Q: The target is ribosome maturation factor RimM from Actinomycetes: MFIVDTADLPTIDDPDEFYDHELEGMRVITVDGTAVGVVREVLHTAAGELLSVKADPDGREVLVPFVSAIVTSVSRETSTVCIDPPDGLLNLDQV

The starting antibody Fv, with its heavy (H:) and light (L:) chains each numbered sequentially, is: VH: EVQLVESGGGLVQPGGSLRLSCAASGFTFSDHTMSWVRQAPGKGLEWVANINEDGSEKYYLDSLKGRFTISRDNAKNSLYLQMNSLRAEDTAVYYCARALFPGIYAFDPWGQGTLVTVSS VL: DIQMTQSPSSLSASVGDRVTITCRASQGIRAVLAWYQQKPGKAPKLLLYAASNLQSGVPSRFSGSGSGTDFTLTISSLQPEDFATYYCQQDYSNPLTFGQGTKVEIK

In silico complex, binder last:
């Protein structure tokens, strides 16, 4: 799954490619159904693209790499990103 | 269990070459971005180069481009650093390090390091 | 390039003290920052990633906070084994850069 620049907005032909603004506002859930939060922003870092997720319920920033090893599906229809993160990546139980 | 072991350091004259190796074990080597980081004696850490999982993308500290080449052999679970045209300022302990997660360059573990001394 | 500046360069503290080390980025890096501990003659050890996420096996007395440009590493109750140099590292932008280090000495 890939994120492309939004400077000019032609229709993206590849269903696995997304503009940043398409991902912003999507809900993030884990494969076991746990709610994580809402995508606030896409960060373009040295290691690739990260989803900056505003976590439920505390509002902290959770960084989710936008790579196929972690992101299992993205649904435009339901505005949902489903993830299967490796242990320790998200630390959802830390305050 | 997860281990990285560097080798190939030593004493070399300015203008010389060395090839460092890093043997990996205890994890699926081909799933991880790998890195070289160096530390001059008594100094801090300096990033040298990264190579992605299949070796198709390589990134270097700008001052080292053209002199240093990172490579990997996933069949041998090995990471390499070819260092050419060595200078005194390249004297350092060289560490190999594993990126812990895809998409985040936080490194764990690191090898024990191998010392490269560039001196006349 | 993003410069990482740590403060203080060194400190001395007693067992049981709360220790705070700061790291400042020359531009915003969000939370894309790691902390390492390095003991003399040893390789660095990852403590925290993404500014505040504690690495597995790291004692809970270590914590991290911050986003943007200003970050802190806190040791809530200093132990004798915490004698080391601590480095922050950003991976927001190439080249990856480290802070210059903070040496913690225990009396």
């Amino acid at each position: 799954m890939f994120i492309v620049d939004t400077a000019d907005l032609p229709t993206i032909d590849d269903p696995d490619e997304f503009y940043d603004h398409e991902l912003e506002g999507m809900r993030v859930i884990t494969v076991d159904g746990t709610a994580v939060g809402v995508v606030r922003e896409v960060l373009h870092t040295a290691a690739g693209e990260l989803l900056s997720v505003k976590a439920d319920p505390d509002g902290r920033e959770v960084l989710v790499p936008f790579v196929s090893a972690i992101v299992t599906s993205v649904s435009r229809e339901t505005s949902t990103v489903c993830i299967d993160p490796p242990d320790g990546l998200l630390n959802l139980d830390q305050v | 269990e997860v281990q990285l072991v560097e080798s190939g350091g030593g004493l070399v004259q300015p203008g010389g070459s060395l090839r460092l190796s890093c043997a990996a074990s205890g994890f699926t080597f081909s799933d991880h971005t790998m890195s070289w980081v160096r530390q001059a004696p008594g100094k801090g850490l300096e990033w040298v180069a990264n190579i992605n999982e299949d070796g198709s993308e390589k990134y270097y500290l700008d001052s080292l481009k053209g002199r240093f080449t990172i490579s990997r052999d996933n069949a041998k679970n090995s990471l390499y650093l070819q260092m050419n045209s060595l200078r005194a300022e390249d004297t350092a302990v060289y560490y190999c390090a594993r990126a812990l997660f895809p998409g985040i360059y936080a490194f764990d573990p690191w090898g024990q390091g191998t010392l490269v001394t560039v001196s006349s | 390039d993003i410069q990482m500046t740590q403060s203080p360069s060194s400190l001395s503290a007693s067992v049981g003290d709360r220790v705070t080390i700061t790291c400042r980025a020359s531009q915003g890096i969000r939370a894309v920052l790691a902390w390492y501990q390095q003991k003399p003659g040893k390789a660095p050890k990852l403590l925290l990633y993404a500014a505040s996420n504690l690495q597995s096996g790291v004692p809970s007395r270590f914590s991290g906070s911050g986003s943007g440009t200003d970050f802190t590493l806190t040791i809530s109750s200093l132990q004798p084994e915490d004698f080391a140099t601590y480095y922050c590292q950003q991976d927001y932008s190439n080249p990856l850069t480290f802070g210059q280090g903070t040496k913690v000495e225990i009396k």

A: Every structure here is computed, and every verdict on binding comes from a prediction about the interface, not a measurement.

Q: The first variant is H:F101L/H:P102L, in CDR-H3. H:Phe101 packs on the target's Pro86 and Leu89, and H:Pro102 on its Val67. What happens?

A: The variant is far less likely to bind, by the model, and has no reliable pose. Losing both a broad aromatic ring and a loop-stiffening proline may spoil the fit to this hydrophobic patch.

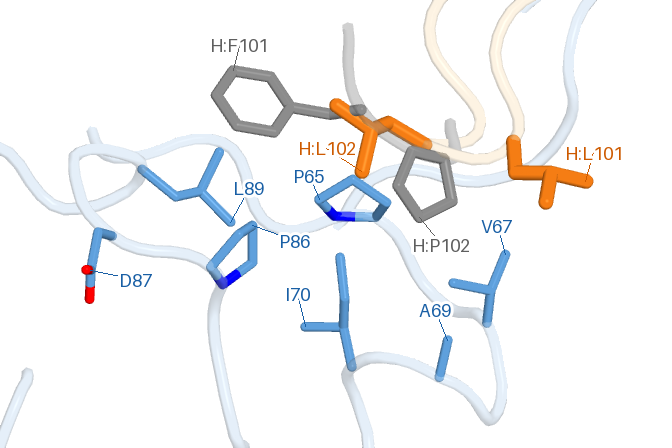
H:F101L/H:P102L near target Val67, Pro86 and Leu89, with old side chains gray, new ones orange and target residues blue. These views use one predicted model apiece and draw its polar contacts as dashes; the text counts only contacts that most of the models share.

Q: What about L:A50G/L:Y92F? L:Ala50 in CDR-L2 grazes target Leu63. L:Tyr92 in CDR-L3 packs on target Thr45 and forms a backbone-to-backbone hydrogen bond with Ala46.

A: Predicted binding is about the same, so the start remains the running best. L:Gly50 still grazes Leu63, while L:Phe92 loses the Thr45 packing but keeps the backbone bond, which needs no tyrosine hydroxyl.

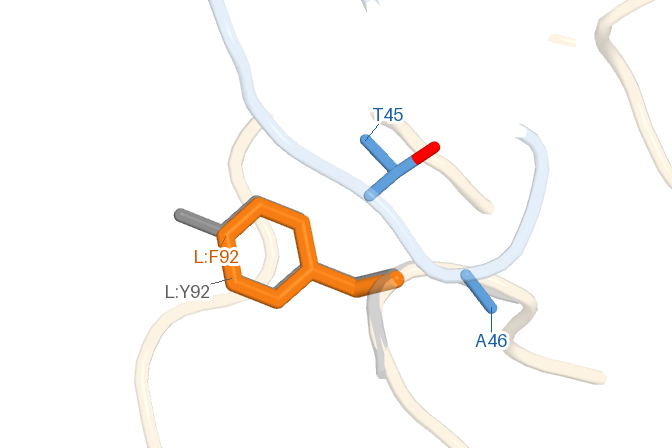
L:Y92F beside target Thr45 and Ala46.

Q: In H:Y105L/L:L96R, H:Tyr105 of CDR-H3 starts out against target Ala46 and Ala47, and L:Leu96 of CDR-L3 just brushes Ala46. How does it fare?

A: By the model, it is much less likely to bind. No dependable pose emerges. Two alanines offer arginine's charge no partner, and leucine may cover them less well than a ring, but either change could be responsible.

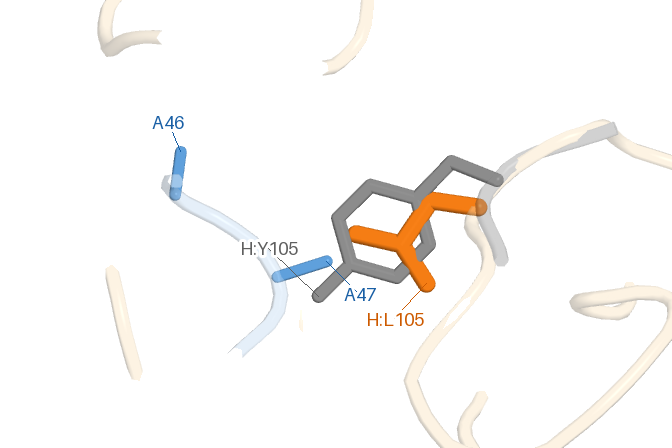
H:Y105L beside target Ala46 and Ala47.

Q: And H:P102K/L:R30Y? H:Pro102 rests on target Val67. L:Arg30 in CDR-L1 makes salt bridges with target Glu41 and Glu61, packs on Leu43 and hydrogen-bonds to Ser52.

A: This one is less likely to bind, by the model. H:Lys102 still meets Val67. L:Tyr30 packs on Glu41 and Leu43 and hydrogen-bonds to Glu41, while L:Ser67 picks up a bond to Glu61. The cost could come from a looser CDR-H3 or from tyrosine fitting this acidic site less well.

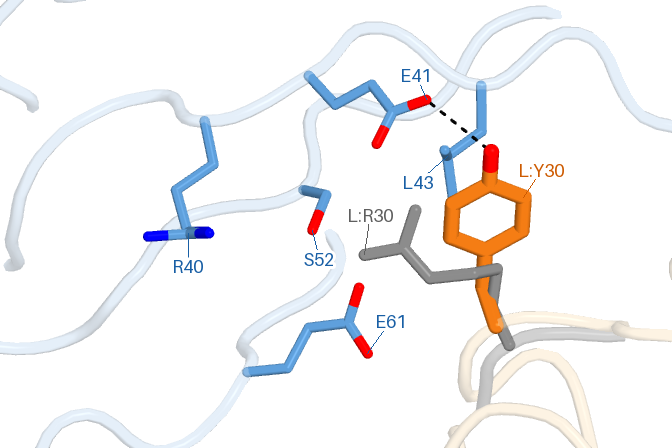
L:R30Y among target Glu41, Leu43, Ser52 and Glu61.

Q: L:R30H/L:Y92M replaces the same salt-bridging arginine, along with the tyrosine lying on target Thr45 and Ala46. What is the result?

A: The model finds it more likely to bind, and it becomes the running best. L:His30 packs on Leu43 and Glu61 and hydrogen-bonds to Glu61. L:Met92 keeps both of the tyrosine's contacts. The salt bridges therefore appear dispensable, and a compact polar ring may suit this mixed surface, though the credit cannot be divided between the changes.

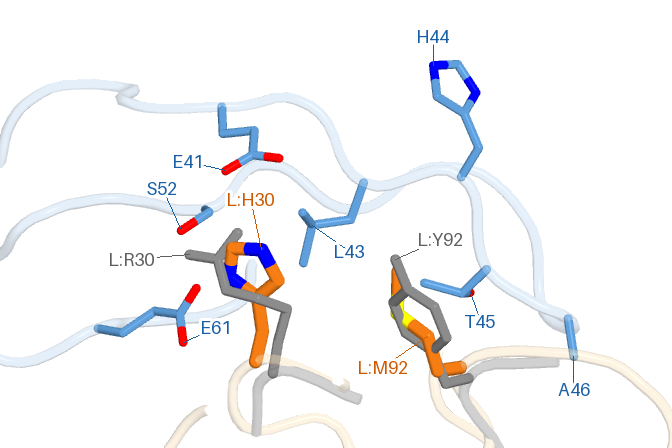
L:R30H/L:Y92M with target Glu41, Leu43, Thr45, Ala46 and Glu61.

Q: Then comes L:V32K/L:M92Q. L:Val32 in CDR-L1 lightly touches target Leu43, Thr45, Leu50 and Leu63, and L:Met92 contacts Thr45 and Ala46. What follows?

A: Binding becomes far less likely, and the model cannot place the antibody with confidence. Lysine would bring a charge among three leucines, and glutamine adds polarity nearby, so both plausibly clash with the nonpolar surroundings.

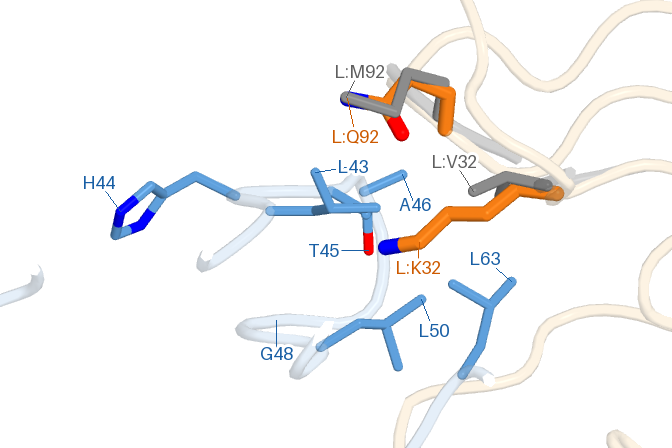
L:V32K/L:M92Q laid onto the earlier design's pose, near target Leu43, Thr45, Leu50 and Leu63.

Q: How about H:Y105P/L:A31L? H:Tyr105 covers target Ala46 and Ala47, while L:Ala31 in CDR-L1 only skims Glu61 and Leu63.

A: The predicted chance of binding drops sharply. L:Leu31 packs on Glu61 and Leu63, and L:Met92 reaches Leu43, but H:Pro105 makes no consistent contact. Proline may distort CDR-H3, or the larger leucine may crowd its site.

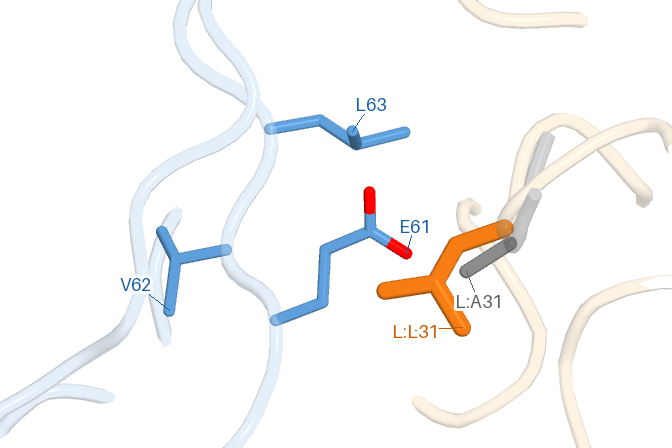
L:A31L beside target Glu61, Val62 and Leu63.

Q: H:I104T/L:L96F alters H:Ile104 in CDR-H3, which packs on target Pro65, and L:Leu96, at the fringe of Ala46. What does the model say?

A: It is far less likely to bind. H:Thr104 stays on Pro65, and L:Phe96 and L:Asn94 now pack on Ala46. However, H:Tyr105 loses Ala46, L:Asp91 loses its backbone bond to that residue, and L:His30 stops packing on Glu61. The new ring may displace its neighbors, and threonine offers Pro65 less nonpolar surface.

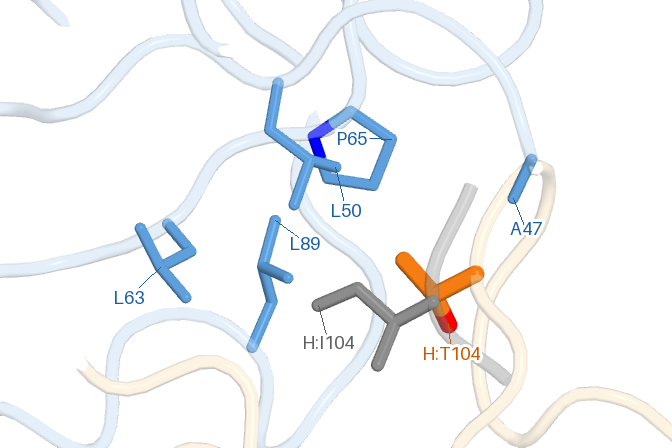
H:I104T near target Leu50, Leu63, Pro65 and Leu89.

Q: What of L:A50Y/L:Q55L, both in CDR-L2? L:Ala50 hardly reaches target Leu63, and L:Gln55 has no regular target contact.

A: This variant is more likely to bind, by the model, and takes over as the running best. L:Tyr50 packs on Leu50, Leu63, Pro65 and Leu89 of the target, and H:Pro102 gains Ala69. L:Leu55 stays clear of the target. The ring probably fills hydrophobic space that alanine left empty, although an indirect effect of the leucine remains possible.

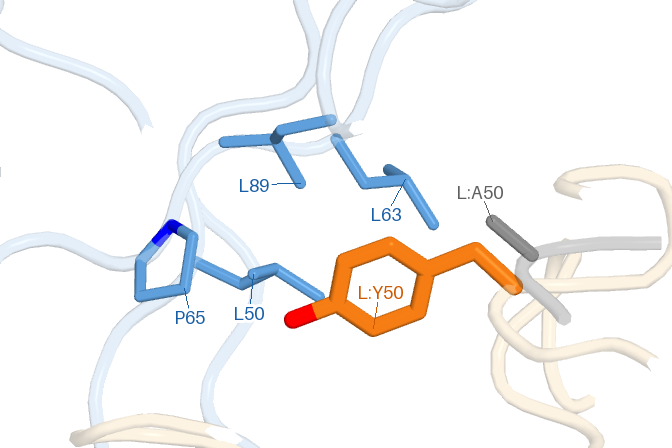
L:A50Y among target Leu50, Leu63, Pro65 and Leu89.

Q: In L:N53W/L:D91N, the outgoing L:Asn53 of CDR-L2 hydrogen-bonds to the backbone of target Leu89, and L:Asp91 of CDR-L3 bonds backbone to backbone with Ala46. How does that go?

A: The model rates it much less likely to bind. L:Trp53 packs on Arg60, Val62, Leu90 and Asn91, but both hydrogen bonds disappear, and L:Tyr50 loses target Leu50. L:Asn91 only grazes Thr45 through Ala47. Tryptophan may be bulky enough to shift the surrounding fit despite its added contacts.

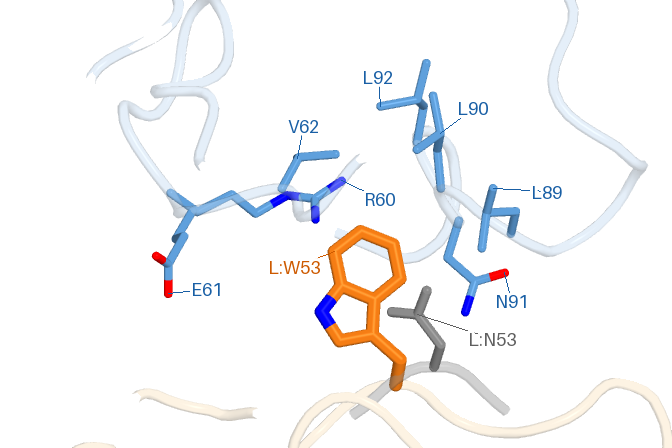
L:N53W near target Arg60, Val62, Leu89, Leu90 and Asn91.

Q: And H:Y105F/L:D91S? H:Tyr105 lies on target Ala46 and Ala47, and L:Asp91 has that backbone bond to Ala46.

A: It is less likely to bind, by the model. H:Phe105 keeps the packing and L:Ser91 keeps the bond, so the contacts do not explain the decline.

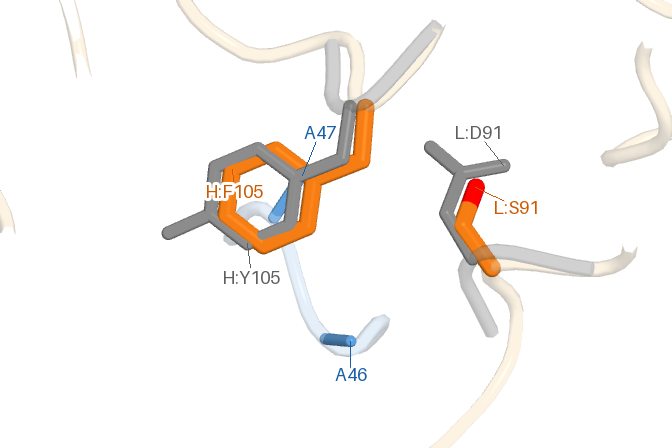
H:Y105F/L:D91S beside target Ala46 and Ala47.

Q: L:N53T/L:M92F replaces the asparagine bonded to target Leu89's backbone and the methionine contacting Thr45 and Ala46. Where does that lead?

A: To a new running best, which the model considers more likely to bind. L:Thr53 trades the hydrogen bond for packing on target Asn91. L:Phe92 keeps methionine's contacts and adds Leu43. Elsewhere, H:Phe101 gains Ala69 as H:Pro102 loses it, and L:Tyr50 loses target Leu50. Broader coverage by the new ring may help, but phenylalanine brought no gain in the earlier L:A50G/L:Y92F, so the threonine or other surrounding changes may matter too.

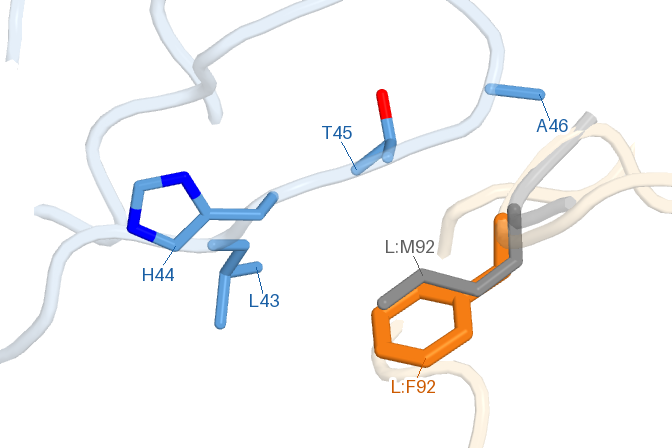
L:M92F beside target Leu43, Thr45 and Ala46.

Q: What happens with H:Y105D/L:Y49Q? H:Tyr105 packs on target Ala46 and Ala47. The framework residue L:Tyr49 packs on Leu89 and hydrogen-bonds to its backbone.

A: The predicted likelihood of binding hardly moves, and the running best stands. H:Asp105 packs only on Ala47, L:Gln49 keeps the hydrogen bond without the packing, and L:Tyr50 gains Leu90. Neither ring seems essential in this combination.

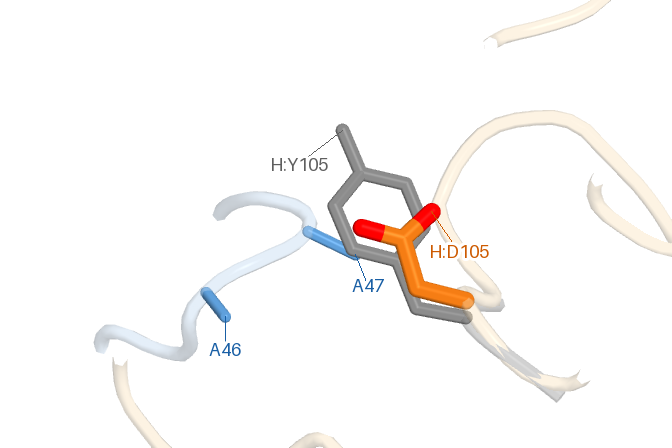
H:Y105D beside target Ala46 and Ala47.

Q: L:S52G/L:L96M involves two faint contacts, L:Ser52 in CDR-L2 with target Asn91 and L:Leu96 with Ala46. What is the verdict?

A: It is about as likely to bind as the running best, by the model, and is not kept. Neither new residue touches the target consistently. L:Thr53 loses Asn91, and H:Pro102 regains Ala69. The two original contacts probably contribute little.

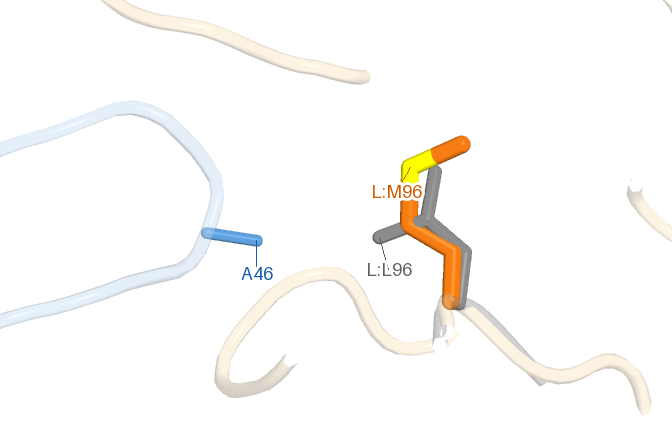
L:L96M near target Ala46.

Q: How does H:F101V/L:Y49E do? H:Phe101 now packs on target Ala69, Ile70, Pro86 and Leu89, and L:Tyr49 has its packing and hydrogen bond at Leu89.

A: By the model, binding is far less likely. H:Val101 has no lasting target contact, and L:Glu49 just grazes Leu89. Valine seems too short to reach the hydrophobic patch, though this pair alone cannot clear the glutamate.

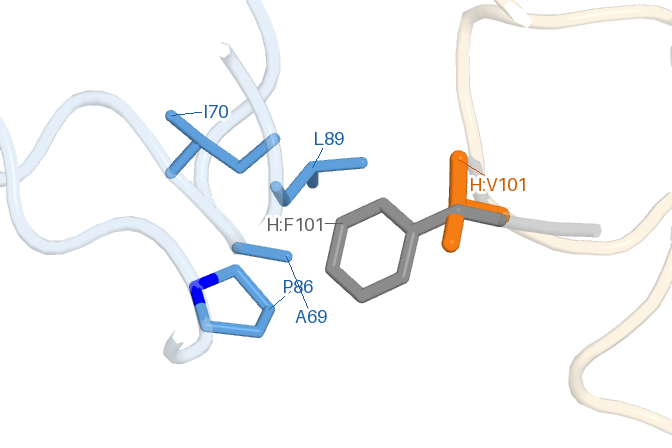
H:F101V near target Ala69, Ile70, Pro86 and Leu89.

Q: L:Y49E/L:D91E takes the same tyrosine off target Leu89 and also replaces L:Asp91, by now only lightly touching Thr45 through Ala47. What comes of it?

A: The model sees little difference, so the running best stays. L:Glu49 grazes Leu89, and L:Glu91 grazes Thr45 and Ala46. H:Pro102 gains Ala69, and L:Tyr50 regains target Leu50. Since L:Y49E is tolerated here, H:F101V probably caused the previous drop, unless L:D91E compensates.

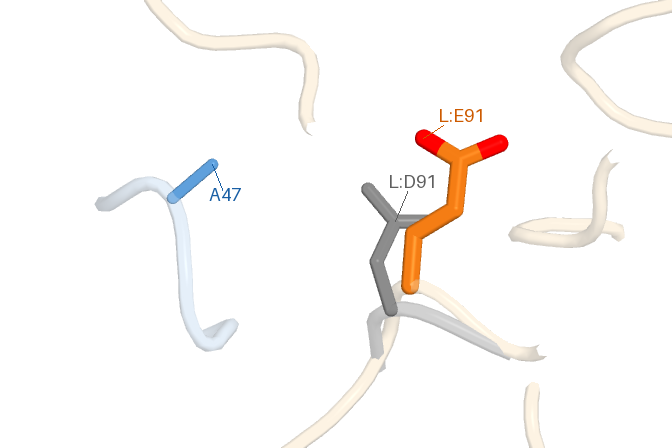
L:D91E near target Ala47.

Q: And H:I104M/H:Y105I? H:Ile104 packs on target Pro65 and Leu89, and H:Tyr105 on Ala46 and Ala47.

A: This variant is much less likely to bind, by the model. H:Ile105 keeps both alanines, but H:Met104 only skims Ala47 and Leu89. H:Phe101 loses Ala69, Ile70 and Leu89, although L:Tyr50 adds target Leu50 and Leu89. The pair may reshape CDR-H3 and pull its phenylalanine off the patch.

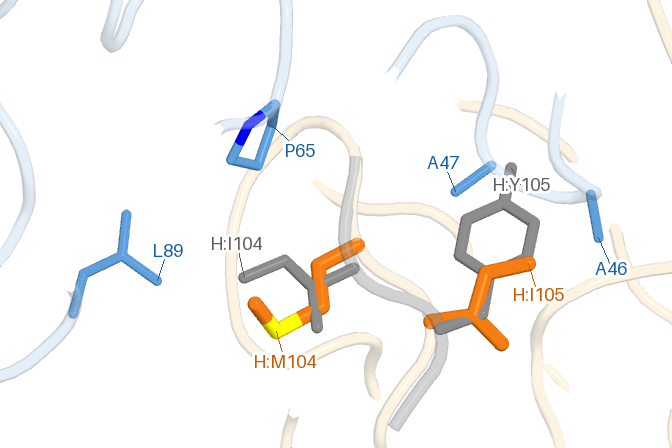
H:I104M/H:Y105I with target Ala46, Ala47, Pro65 and Leu89.

Q: Which design is best overall?

A: The one reached with L:N53T/L:M92F. Relative to the start it carries L:R30H/L:A50Y/L:N53T/L:Q55L/L:Y92F. By the model it is far more likely to bind than the start, and its interface is predicted with confidence. Its sequence is: VH: EVQLVESGGGLVQPGGSLRLSCAASGFTFSDHTMSWVRQAPGKGLEWVANINEDGSEKYYLDSLKGRFTISRDNAKNSLYLQMNSLRAEDTAVYYCARALFPGIYAFDPWGQGTLVTVSS VL: DIQMTQSPSSLSASVGDRVTITCRASQGIHAVLAWYQQKPGKAPKLLLYYASTLLSGVPSRFSGSGSGTDFTLTISSLQPEDFATYYCQQDFSNPLTFGQGTKVEIK

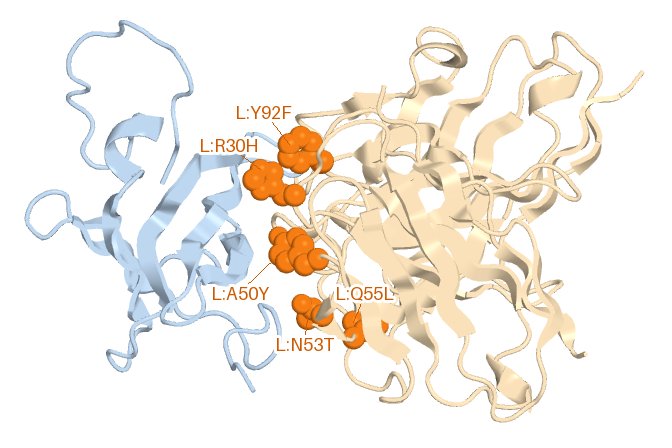
The final complex, with the target pale blue, the antibody pale orange and side chains that differ from the start as orange spheres.

Q: What does this target want from a binder?

A: The predictions favor hydrophobic coverage with a few well-placed hydrogen bonds. In CDR-H3, they favor a large ring at H:Phe101 on target Ala69, Ile70, Pro86 and Leu89, and the branched, nonpolar H:Ile104 on Pro65 and Leu89. H:Pro102 is best retained. H:Tyr105 suits Ala46 and Ala47, and among its replacements only aspartate appears in a variant that holds level.

On the light chain, they favor the compact, polar L:His30 at target Leu43 and Glu61, the aromatic L:Tyr50 on Leu63, and the small L:Thr53 on Asn91. L:Phe92 supplies a nonpolar face for Leu43 and Thr45 while its backbone bonds to Ala46. L:Tyr49 contacts Leu89 but tolerates polar replacements in some combinations.

The predictions argue against shrinking H:Phe101 or replacing H:Ile104. With less certainty, because the changes come in pairs, they also disfavor positive charge in place of L:Val32 or L:Leu96, and large rings in place of L:Thr53 or L:Leu96. Added contacts are a poor guide when neighboring residues lose theirs.